# Nanobody substitutions against the mercuric transport protein periplasmic component

The target is the mercuric transport protein periplasmic component from Betaproteobacteria.

Target sequence: MRNILMIAATNLWVSVALAGAPQTVTLDVKNMYCDLCPVTVRKSLEHVPGVAEAKVDFAQKTATVKFDPDRATAAVLVKATTDAGFPSAVHK

Starting nanobody, numbered sequentially like the target: QVQLQESGGGLVQAGGSLRLSCAASGIVSSHNVMAWYRQTPGKQRERIAIINSDGKTNYVDSVKGRFTISRDDAKNTMYLQMNSLIPEDTAVYYCNLLQALDGDVYQFWGRGTQVTVSS

A model of the two together, with the target as the first chain:
């Protein structure tokens, strides 16, 4: 019966895909009052293992981060910008 | 590689003044931003003053009118003049440098200097 094996493989593939799917979070970032500030914030996030992309919006004072949830968390991202001198919080 | 060294901290009575210095050693580009941060035990570091390469400054409200940030680019040195000190100004003060060099941006921190304001 091939149907039982196909169901099990389909469930495993769906589970792996959901567990490995990247997540995106937006942070509200303080202290961005200089022309070198956005690059510094972006680099602090890019150095976190599991971050695929970080984009900083200087006008809105936000950072949008795409990351692997198996390797990073929002709390680690907040800590990264904060340790660089830019306290942040997850945008609600 | 840049190293930052703060000096000028110490014990002062409320109402008094101190001048902090931050000397940068190594290669410092003309496109840089310098700042003072401070930290009390159990609290997050707070940026209190920033000075851009064009001389523009920004201060947090708690120090406006009392603190003045300045820089001497010939000596690669930044200063913080602190007047009308209050016990709430007691903290470790950190120098910070951001610089643009060779198409990249680098950040450096000093080791800190203690300021203690007694009543």
């Amino acid at each position: 019966m091939r149907n039982i094996l196909m169901i099990a493989a389909t469930n495993l593939w769906v589970s792996v895909a959901l567990a490995g799917a990247p997540q995106t979070v937006t942070l509200d970032v303080k202290n961005m009052y200089c022309d070198l500030c956005p690059v510094t914030v972006r680099k602090s996030l890019e150095h976190v293992p599991g971050v695929a992309e970080a984009k900083v919006d200087f006008a809105q004072k936000t950072a949008t981060v795409k990351f692997d949830p198996d390797r990073a968390t929002a709390a680690v991202l907040v800590k990264a910008t904060t340790d660089a001198g830019f306290p942040s919080a997850v945008h609600k | 590689q840049v190293q930052l060294q703060e000096s000028g901290g110490g014990l002062v009575q409320a109402g008094g003044s101190l001048r902090l210095s931050c000397a940068a050693s190594g290669i410092v580009s003309s496109h840089n931003v310098m700042a003072w941060y401070r930290q009390t035990p159990g609290k997050q570091r707070e940026r209190i003053a920033i000075i851009n390469s064009d001389g523009k400054t920004n201060y947090v409200d708690s120090v406006k009118g009392r603190f003045t940030i300045s820089r001497d680019d010939a000596k690669n040195t930044m200063y913080l003049q602190m007047n009308s000190l209050i016990p709430e100004d007691t903290a470790v003060y950190y120098c910070n440098l951001l610089q643009a060099l060779d198409g990249d941006v680098y950040q450096f921190w000093g080791r800190g200097t203690q300021v203690t304001v007694s009543s």

All structures and binding effects described here come from computation rather than measurement.

## Asn58→Lys

What happens when the nanobody's Asn58, in CDR2, becomes lysine?

Result: Predicted binding is stronger. Asn58 only grazes target Tyr33, whereas lysine rests against it, probably because its longer hydrocarbon stem can reach the ring. The gain comes even though binder Arg45 loses a backbone hydrogen bond to target Asp83 and binder Ala100 eases off target Leu36. This design becomes the parent sequence.

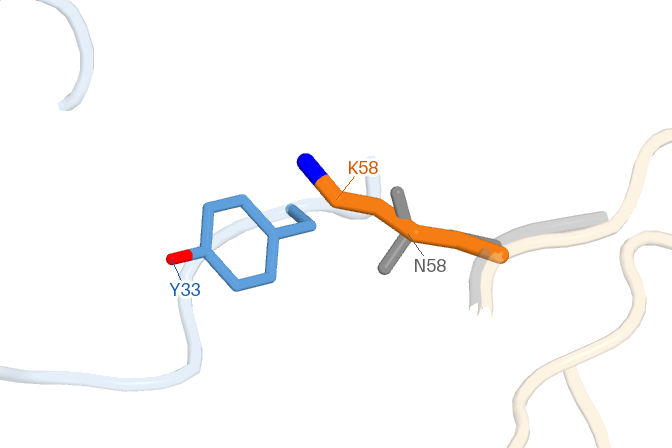
Asn58→Lys beside target Tyr33, with the old side chain gray, the new one orange and target residues blue. Dashes in these pictures mark polar contacts in a single prediction; a bond that most other predictions lack is treated as absent in the text.

## Leu98→Gly/Gln99→Trp/Ala100→Lys

How does rewriting three consecutive CDR3 residues affect the complex?

Result: The design ranks far lower, with no reliable binding pose. In the parent, Leu98 lies against target Leu36 and Thr40, while Gln99 and Ala100 only brush Leu36. Glycine removes a hydrophobic side chain that may anchor the loop, though the added bulk and charge could also be responsible.

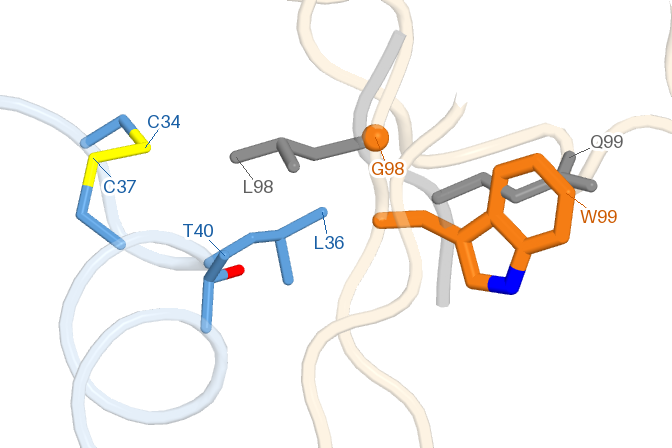
Leu98→Gly and Gln99→Trp laid onto the parent's pose, near target Leu36 and Thr40.

## His31→Phe/Leu98→Phe/Val105→Ile

What do more hydrophobic or bulkier side chains do in CDR1 and CDR3?

Result: They are predicted to destabilize the complex severely, and its arrangement becomes uncertain. The parent's His31 hydrogen-bonds to target Asp35, which phenylalanine's side chain cannot do. His31, Leu98 and Val105 all touch target Leu36, so enlarging them together may crowd it.

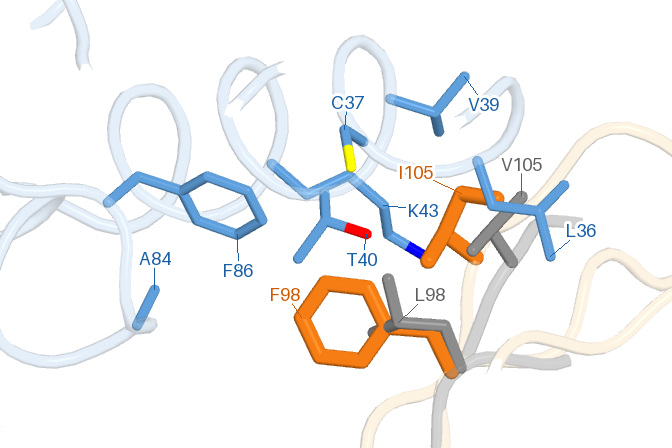
Val105→Ile and Leu98→Phe overlaid on the parent's pose, around target Leu36, Val39 and Thr40.

## Ile50→Phe

How does an aromatic ring fare at CDR2 position 50?

Result: This substitution is predicted to diminish binding. Ile50 touches target Cys34, and phenylalanine keeps that contact while also reaching target Tyr33. The contacts do not explain the decline, and the parent keeps its isoleucine.

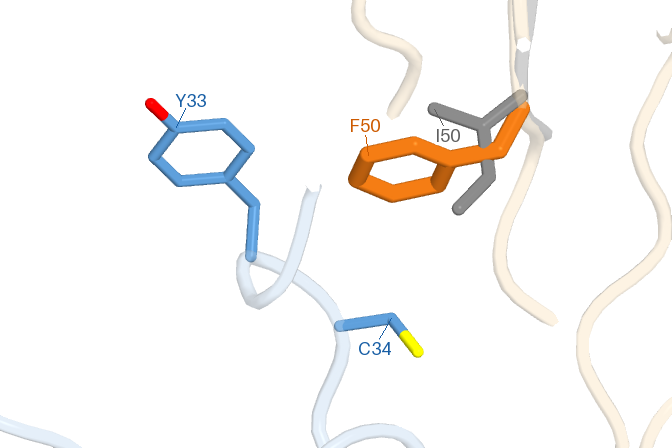
Ile50→Phe next to target Tyr33 and Cys34.

## Val33→Thr/Asp104→Ala/Val105→Lys

What follows from making two valines polar and removing a CDR3 acid?

Result: Predicted binding is much weaker. In CDR1, threonine keeps Val33's contact with target Cys34 but lets go of Leu36. Alanine gives up Asp104's salt bridge to target Lys43, and Lys105 brings a charge to the nonpolar target residues Leu36 and Val39, which it still touches. The pose shifts, forming new contacts elsewhere but pulling framework Tyr37 off target Gly85. Any of the substitutions could contribute.

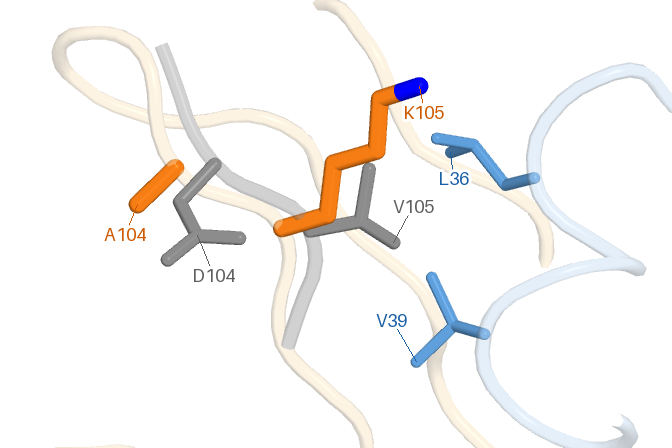
Val105→Lys and Asp104→Ala near target Leu36 and Val39, with the old binder laid onto the new pose.

## Lys58→Ala/Leu98→Val/Gln99→Leu

What if positions 58 and 98 shrink while position 99 turns hydrophobic?

Result: The design falls far below the parent in rank. Alanine loses Lys58's contact with target Tyr33, and Val98 reaches target Leu36 but no longer Thr40. Leu99 stays as peripheral as glutamine, while binder Val105 slips off Leu36. The shorter side chains probably leave the surface less well filled.

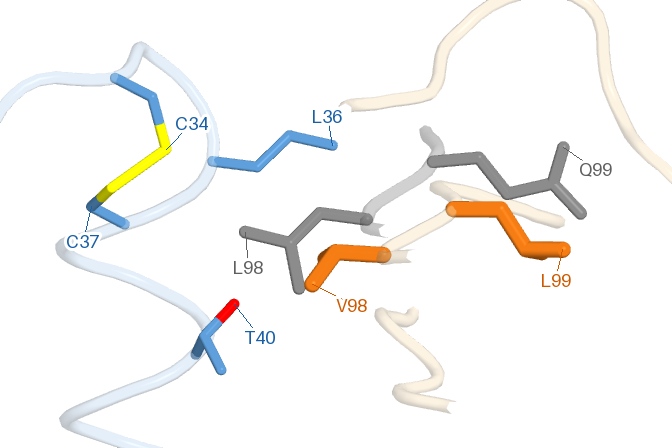
Leu98→Val and Gln99→Leu near target Leu36 and Thr40.

## Leu98→Asn

How does a polar side chain of similar size compare with leucine in CDR3?

Result: It is predicted to destabilize the complex. Asparagine hydrogen-bonds to target Thr40 but gives up leucine's packing against Leu36 and Thr40. Binder Arg45 also regains its bond to target Asp83, and binder Gln107 settles against target Ala84, yet the design still trails. This lone substitution suggests that nonpolar packing is worth more here than a hydrogen bond.

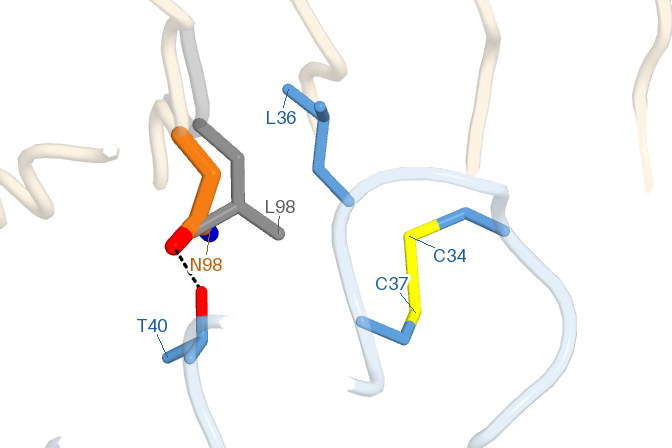
Leu98→Asn beside target Leu36 and Thr40.

## Ala100→Leu/Asp104→Gly/Val105→Leu

What is the effect of two leucines and a glycine in CDR3?

Result: Predicted binding drops sharply, and no dependable pose emerges. The parent's Ala100 skims target Leu36, and its Val105 sits against Leu36 and Val39. Two leucines might compete for that space, while glycine removes the salt bridge to target Lys43 and may loosen the loop.

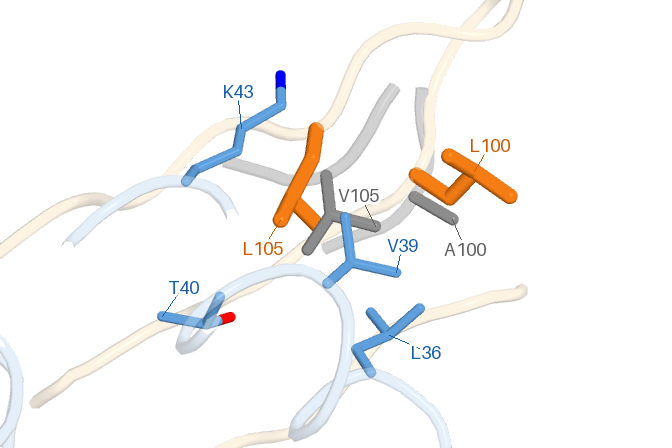
Val105→Leu and Ala100→Leu near target Leu36, Val39 and Lys43.

## Asn52→Glu/Ser53→Ala/Gln107→Val

How do two CDR2 substitutions combine with a valine late in CDR3?

Result: Together they are predicted to boost binding. Asn52 hardly reaches target Cys34, but the longer glutamate lies against it and hydrogen-bonds to the backbone of target Asp35, despite their like charges. Position 53 has no lasting contact either way. Val107 trades glutamine's backbone hydrogen bond with target Ala84 for packing on that residue.

Elsewhere, Leu98 gains target Phe86, Val105 moves from target Leu36 to Thr40, and framework Trp109 bonds to the backbone of target Asp83. Asp104 loses its salt bridge, which therefore seems dispensable, and framework Gln44 leaves target Thr82. No single substitution can take the credit, and all three enter the parent sequence.

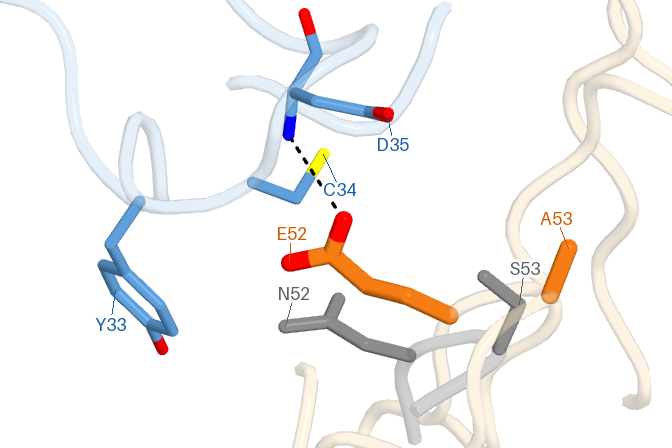
Asn52→Glu and Ser53→Ala near target Tyr33, Cys34 and Asp35.

## Leu98→Ile/Gly103→Ser/Asp104→Phe

What happens when leucine's isomer accompanies two further CDR3 substitutions?

Result: This design ranks lower. Isoleucine touches target Leu36, Thr40 and Phe86 just as leucine does. Gly103 and Asp104 graze target Lys43, with Asp104 also near His47, but neither replacement holds a contact. The cost could lie in that loss or in isoleucine's different branching.

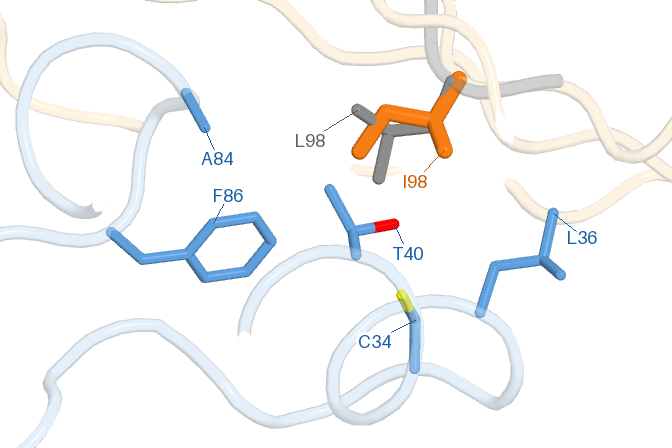
Leu98→Ile among target Leu36, Thr40 and Phe86.

## Glu52→Asp/Leu98→Thr/Ala100→Val

What comes of a shorter CDR2 acid and two β-branched CDR3 residues?

Result: Predicted binding is far weaker, with no trustworthy pose. Aspartate may fall short of the target Asp35 backbone that Glu52 reaches. Threonine offers less nonpolar surface to target Leu36 and Phe86 than Leu98, and valine adds bulk where Ala100 now meets Leu36. Their separate effects are unknown.

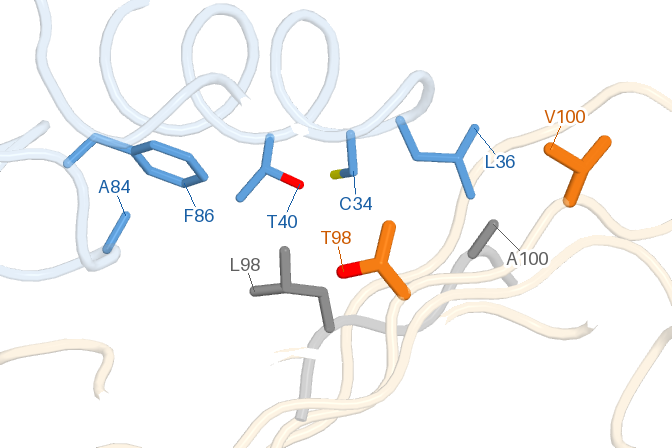
Leu98→Thr and Ala100→Val near target Leu36, Thr40 and Phe86.

## Val33→Leu/Lys58→Arg/Val105→Tyr

How does the interface respond to a larger residue in each CDR?

Result: The combination is predicted to diminish binding greatly, leaving the pose unresolved. In the parent, Val33 meets target Cys34 and Leu36, Lys58 meets target Tyr33, and Val105 meets target Val39 and Thr40. Overfilling these occupied sites is a plausible cause.

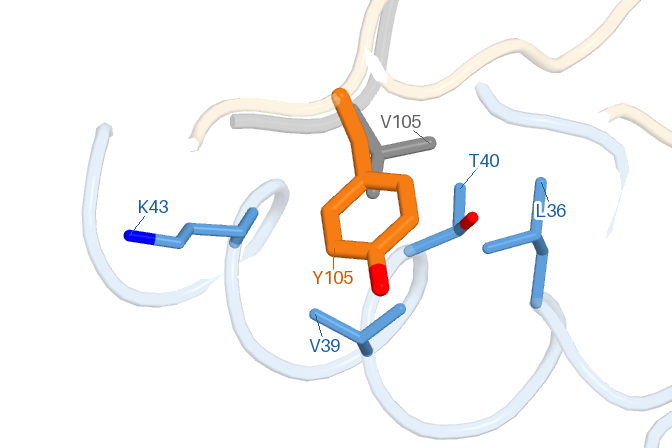
Val105→Tyr laid onto the parent's pose, beside target Val39 and Thr40.

## Leu98→Asn/Gly103→Asn/Asp104→Pro

How does Asn98 fare alongside an asparagine and a proline further along CDR3?

Result: The design ranks much lower and has no convincing pose. It gives up Leu98, which now touches target Leu36, Thr40 and Phe86. Positions 103 and 104 make only faint contact around target Lys43, but removing glycine and adding proline could reshape the loop.

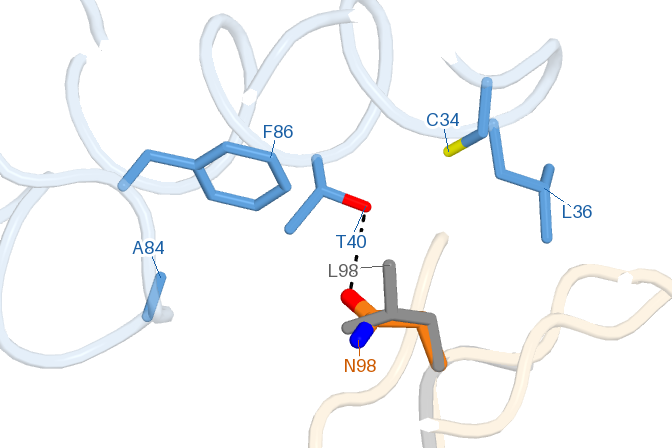
Leu98→Asn near target Leu36, Thr40 and Phe86.

## Ser30→Arg/Ile50→Phe/Gly103→Asp

What does Phe50 do when joined by new charges in CDR1 and CDR3?

Result: The set is predicted to stabilize the complex. Phe50 again adds target Tyr33 to the Cys34 contact. Asp103 forms a backbone hydrogen bond with target Lys43, which glycine only brushed, and binder Asp104 now leans on that lysine, whose positive charge should suit nearby acids. Arg30, like serine, makes no lasting contact.

Since Phe50 alone ranks lower in an earlier parent, the gain may come from its companions or the changed background. All three substitutions are carried forward.

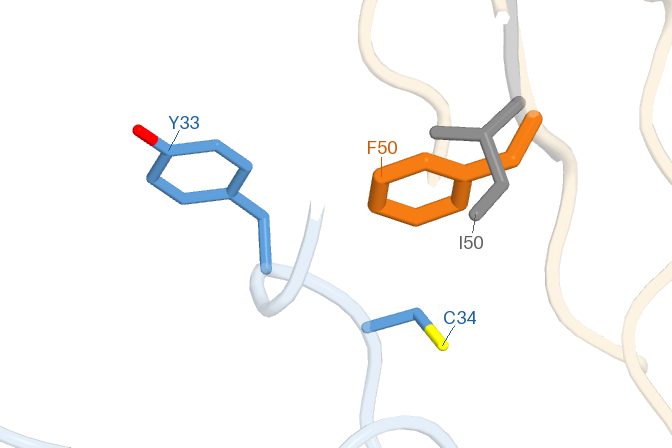
Ile50→Phe beside target Tyr33 and Cys34.

## Val107→Phe

How does a ring compare with valine at CDR3 position 107?

Result: Predicted binding is much weaker. Both side chains touch target Ala84, but with phenylalanine, binder Ala100 loses target Leu36 and binder Asp104 stops packing against target Lys43. The ring probably displaces the rest of the loop.

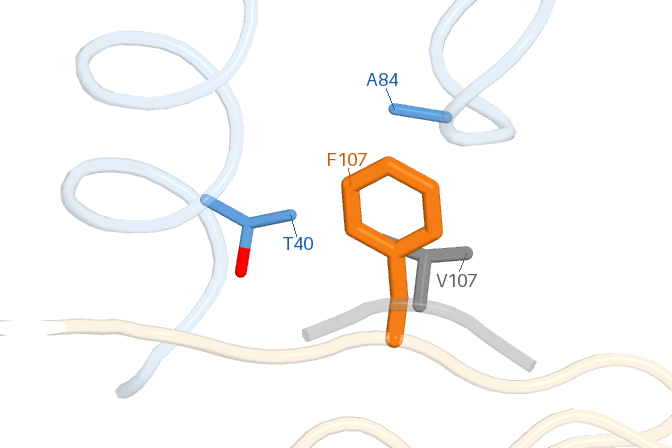
Val107→Phe near target Thr40 and Ala84.

## Phe50→Tyr/Glu52→Asp/Leu98→Val

What do three conservative substitutions in CDR2 and CDR3 do?

Result: They are predicted to destabilize the complex markedly. Tyr50 keeps phenylalanine's contacts and adds a hydrogen bond to the backbone of target Tyr33. However, Asp52 loses glutamate's hold on target Asp35, and Val98 misses target Phe86. Binder Ala100 also leaves target Leu36, and binder Asp104 loses a hydrogen bond to target His47. Lost reach at positions 52 and 98 may outweigh the new bond.

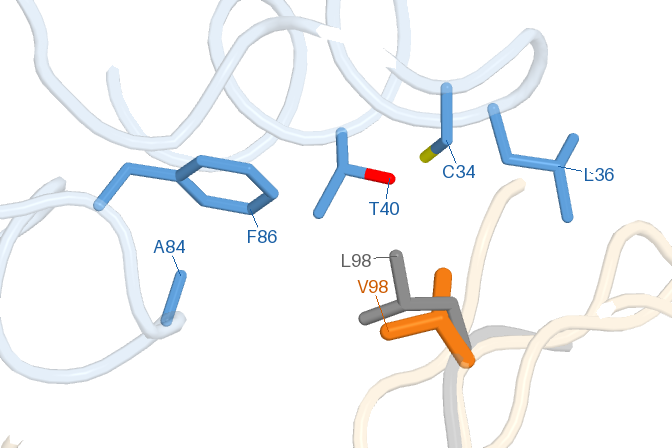
Leu98→Val near target Leu36, Thr40 and Phe86.

## Ala100→Met

What does a long, flexible side chain do at CDR3 position 100?

Result: Predicted binding is essentially unchanged. Methionine keeps alanine's contact with target Leu36 and extends to Val39, perhaps paying for it in lost flexibility. The parent retains alanine.

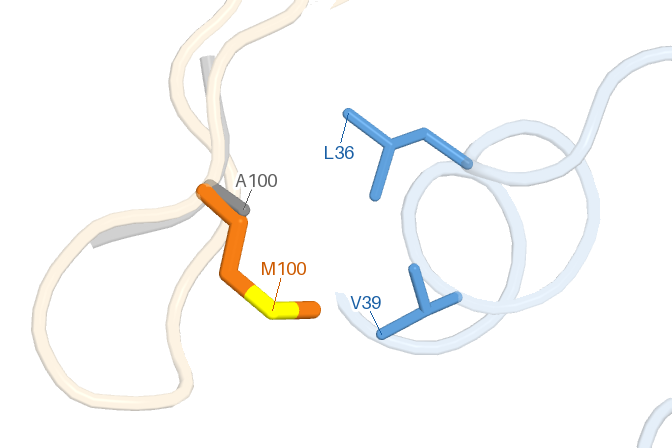
Ala100→Met beside target Leu36 and Val39.

## What the target wants from a binder

The best design carries Ser30→Arg/Ile50→Phe/Asn52→Glu/Ser53→Ala/Asn58→Lys/Gly103→Asp/Gln107→Val. It ranks far above the starting nanobody, and its interface is predicted with confidence.

Its sequence: QVQLQESGGGLVQAGGSLRLSCAASGIVSRHNVMAWYRQTPGKQRERIAFIEADGKTKYVDSVKGRFTISRDDAKNTMYLQMNSLIPEDTAVYYCNLLQALDDDVYVFWGRGTQVTVSS

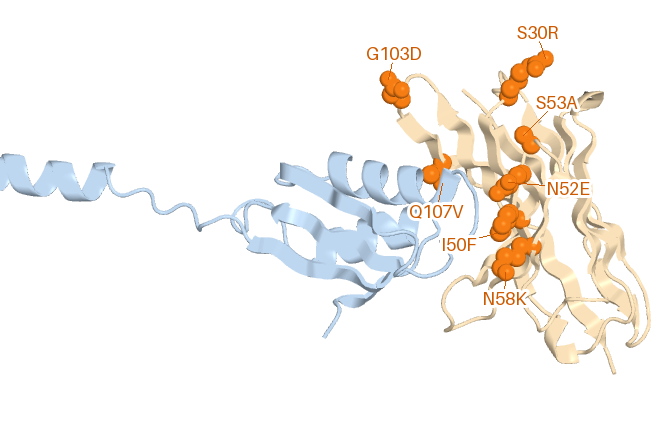
The whole final complex, with the target pale blue, the binder pale orange and side chains that differ from the start as orange spheres.

The predictions favor medium-sized nonpolar side chains against target Leu36, Val39, Thr40, Ala84 and Phe86. Every design that replaces binder Leu98 ranks lower, though only asparagine is tested alone. Valine is preferred to phenylalanine at position 107, and position 100 accepts alanine or methionine. Binder Val33 and Val105 also appear worth keeping, although they are altered only in combinations.

Around target Tyr33, Cys34 and Asp35, the predictions favor reach, with lysine at binder position 58 and, less certainly, glutamate at 52. Phe50 appears useful at most in the right context. Binder Asp103 and Asp104 sit by target Lys43 and His47, while framework Arg47, Tyr37 and Trp109 hydrogen-bond to the target backbone at Asn31, Gly85 and Asp83, respectively.

The predictions argue against shortening Leu98 or making it polar, placing a ring at position 107, and enlarging several contacting residues at once. An added contact or hydrogen bond does not by itself mean stronger predicted binding.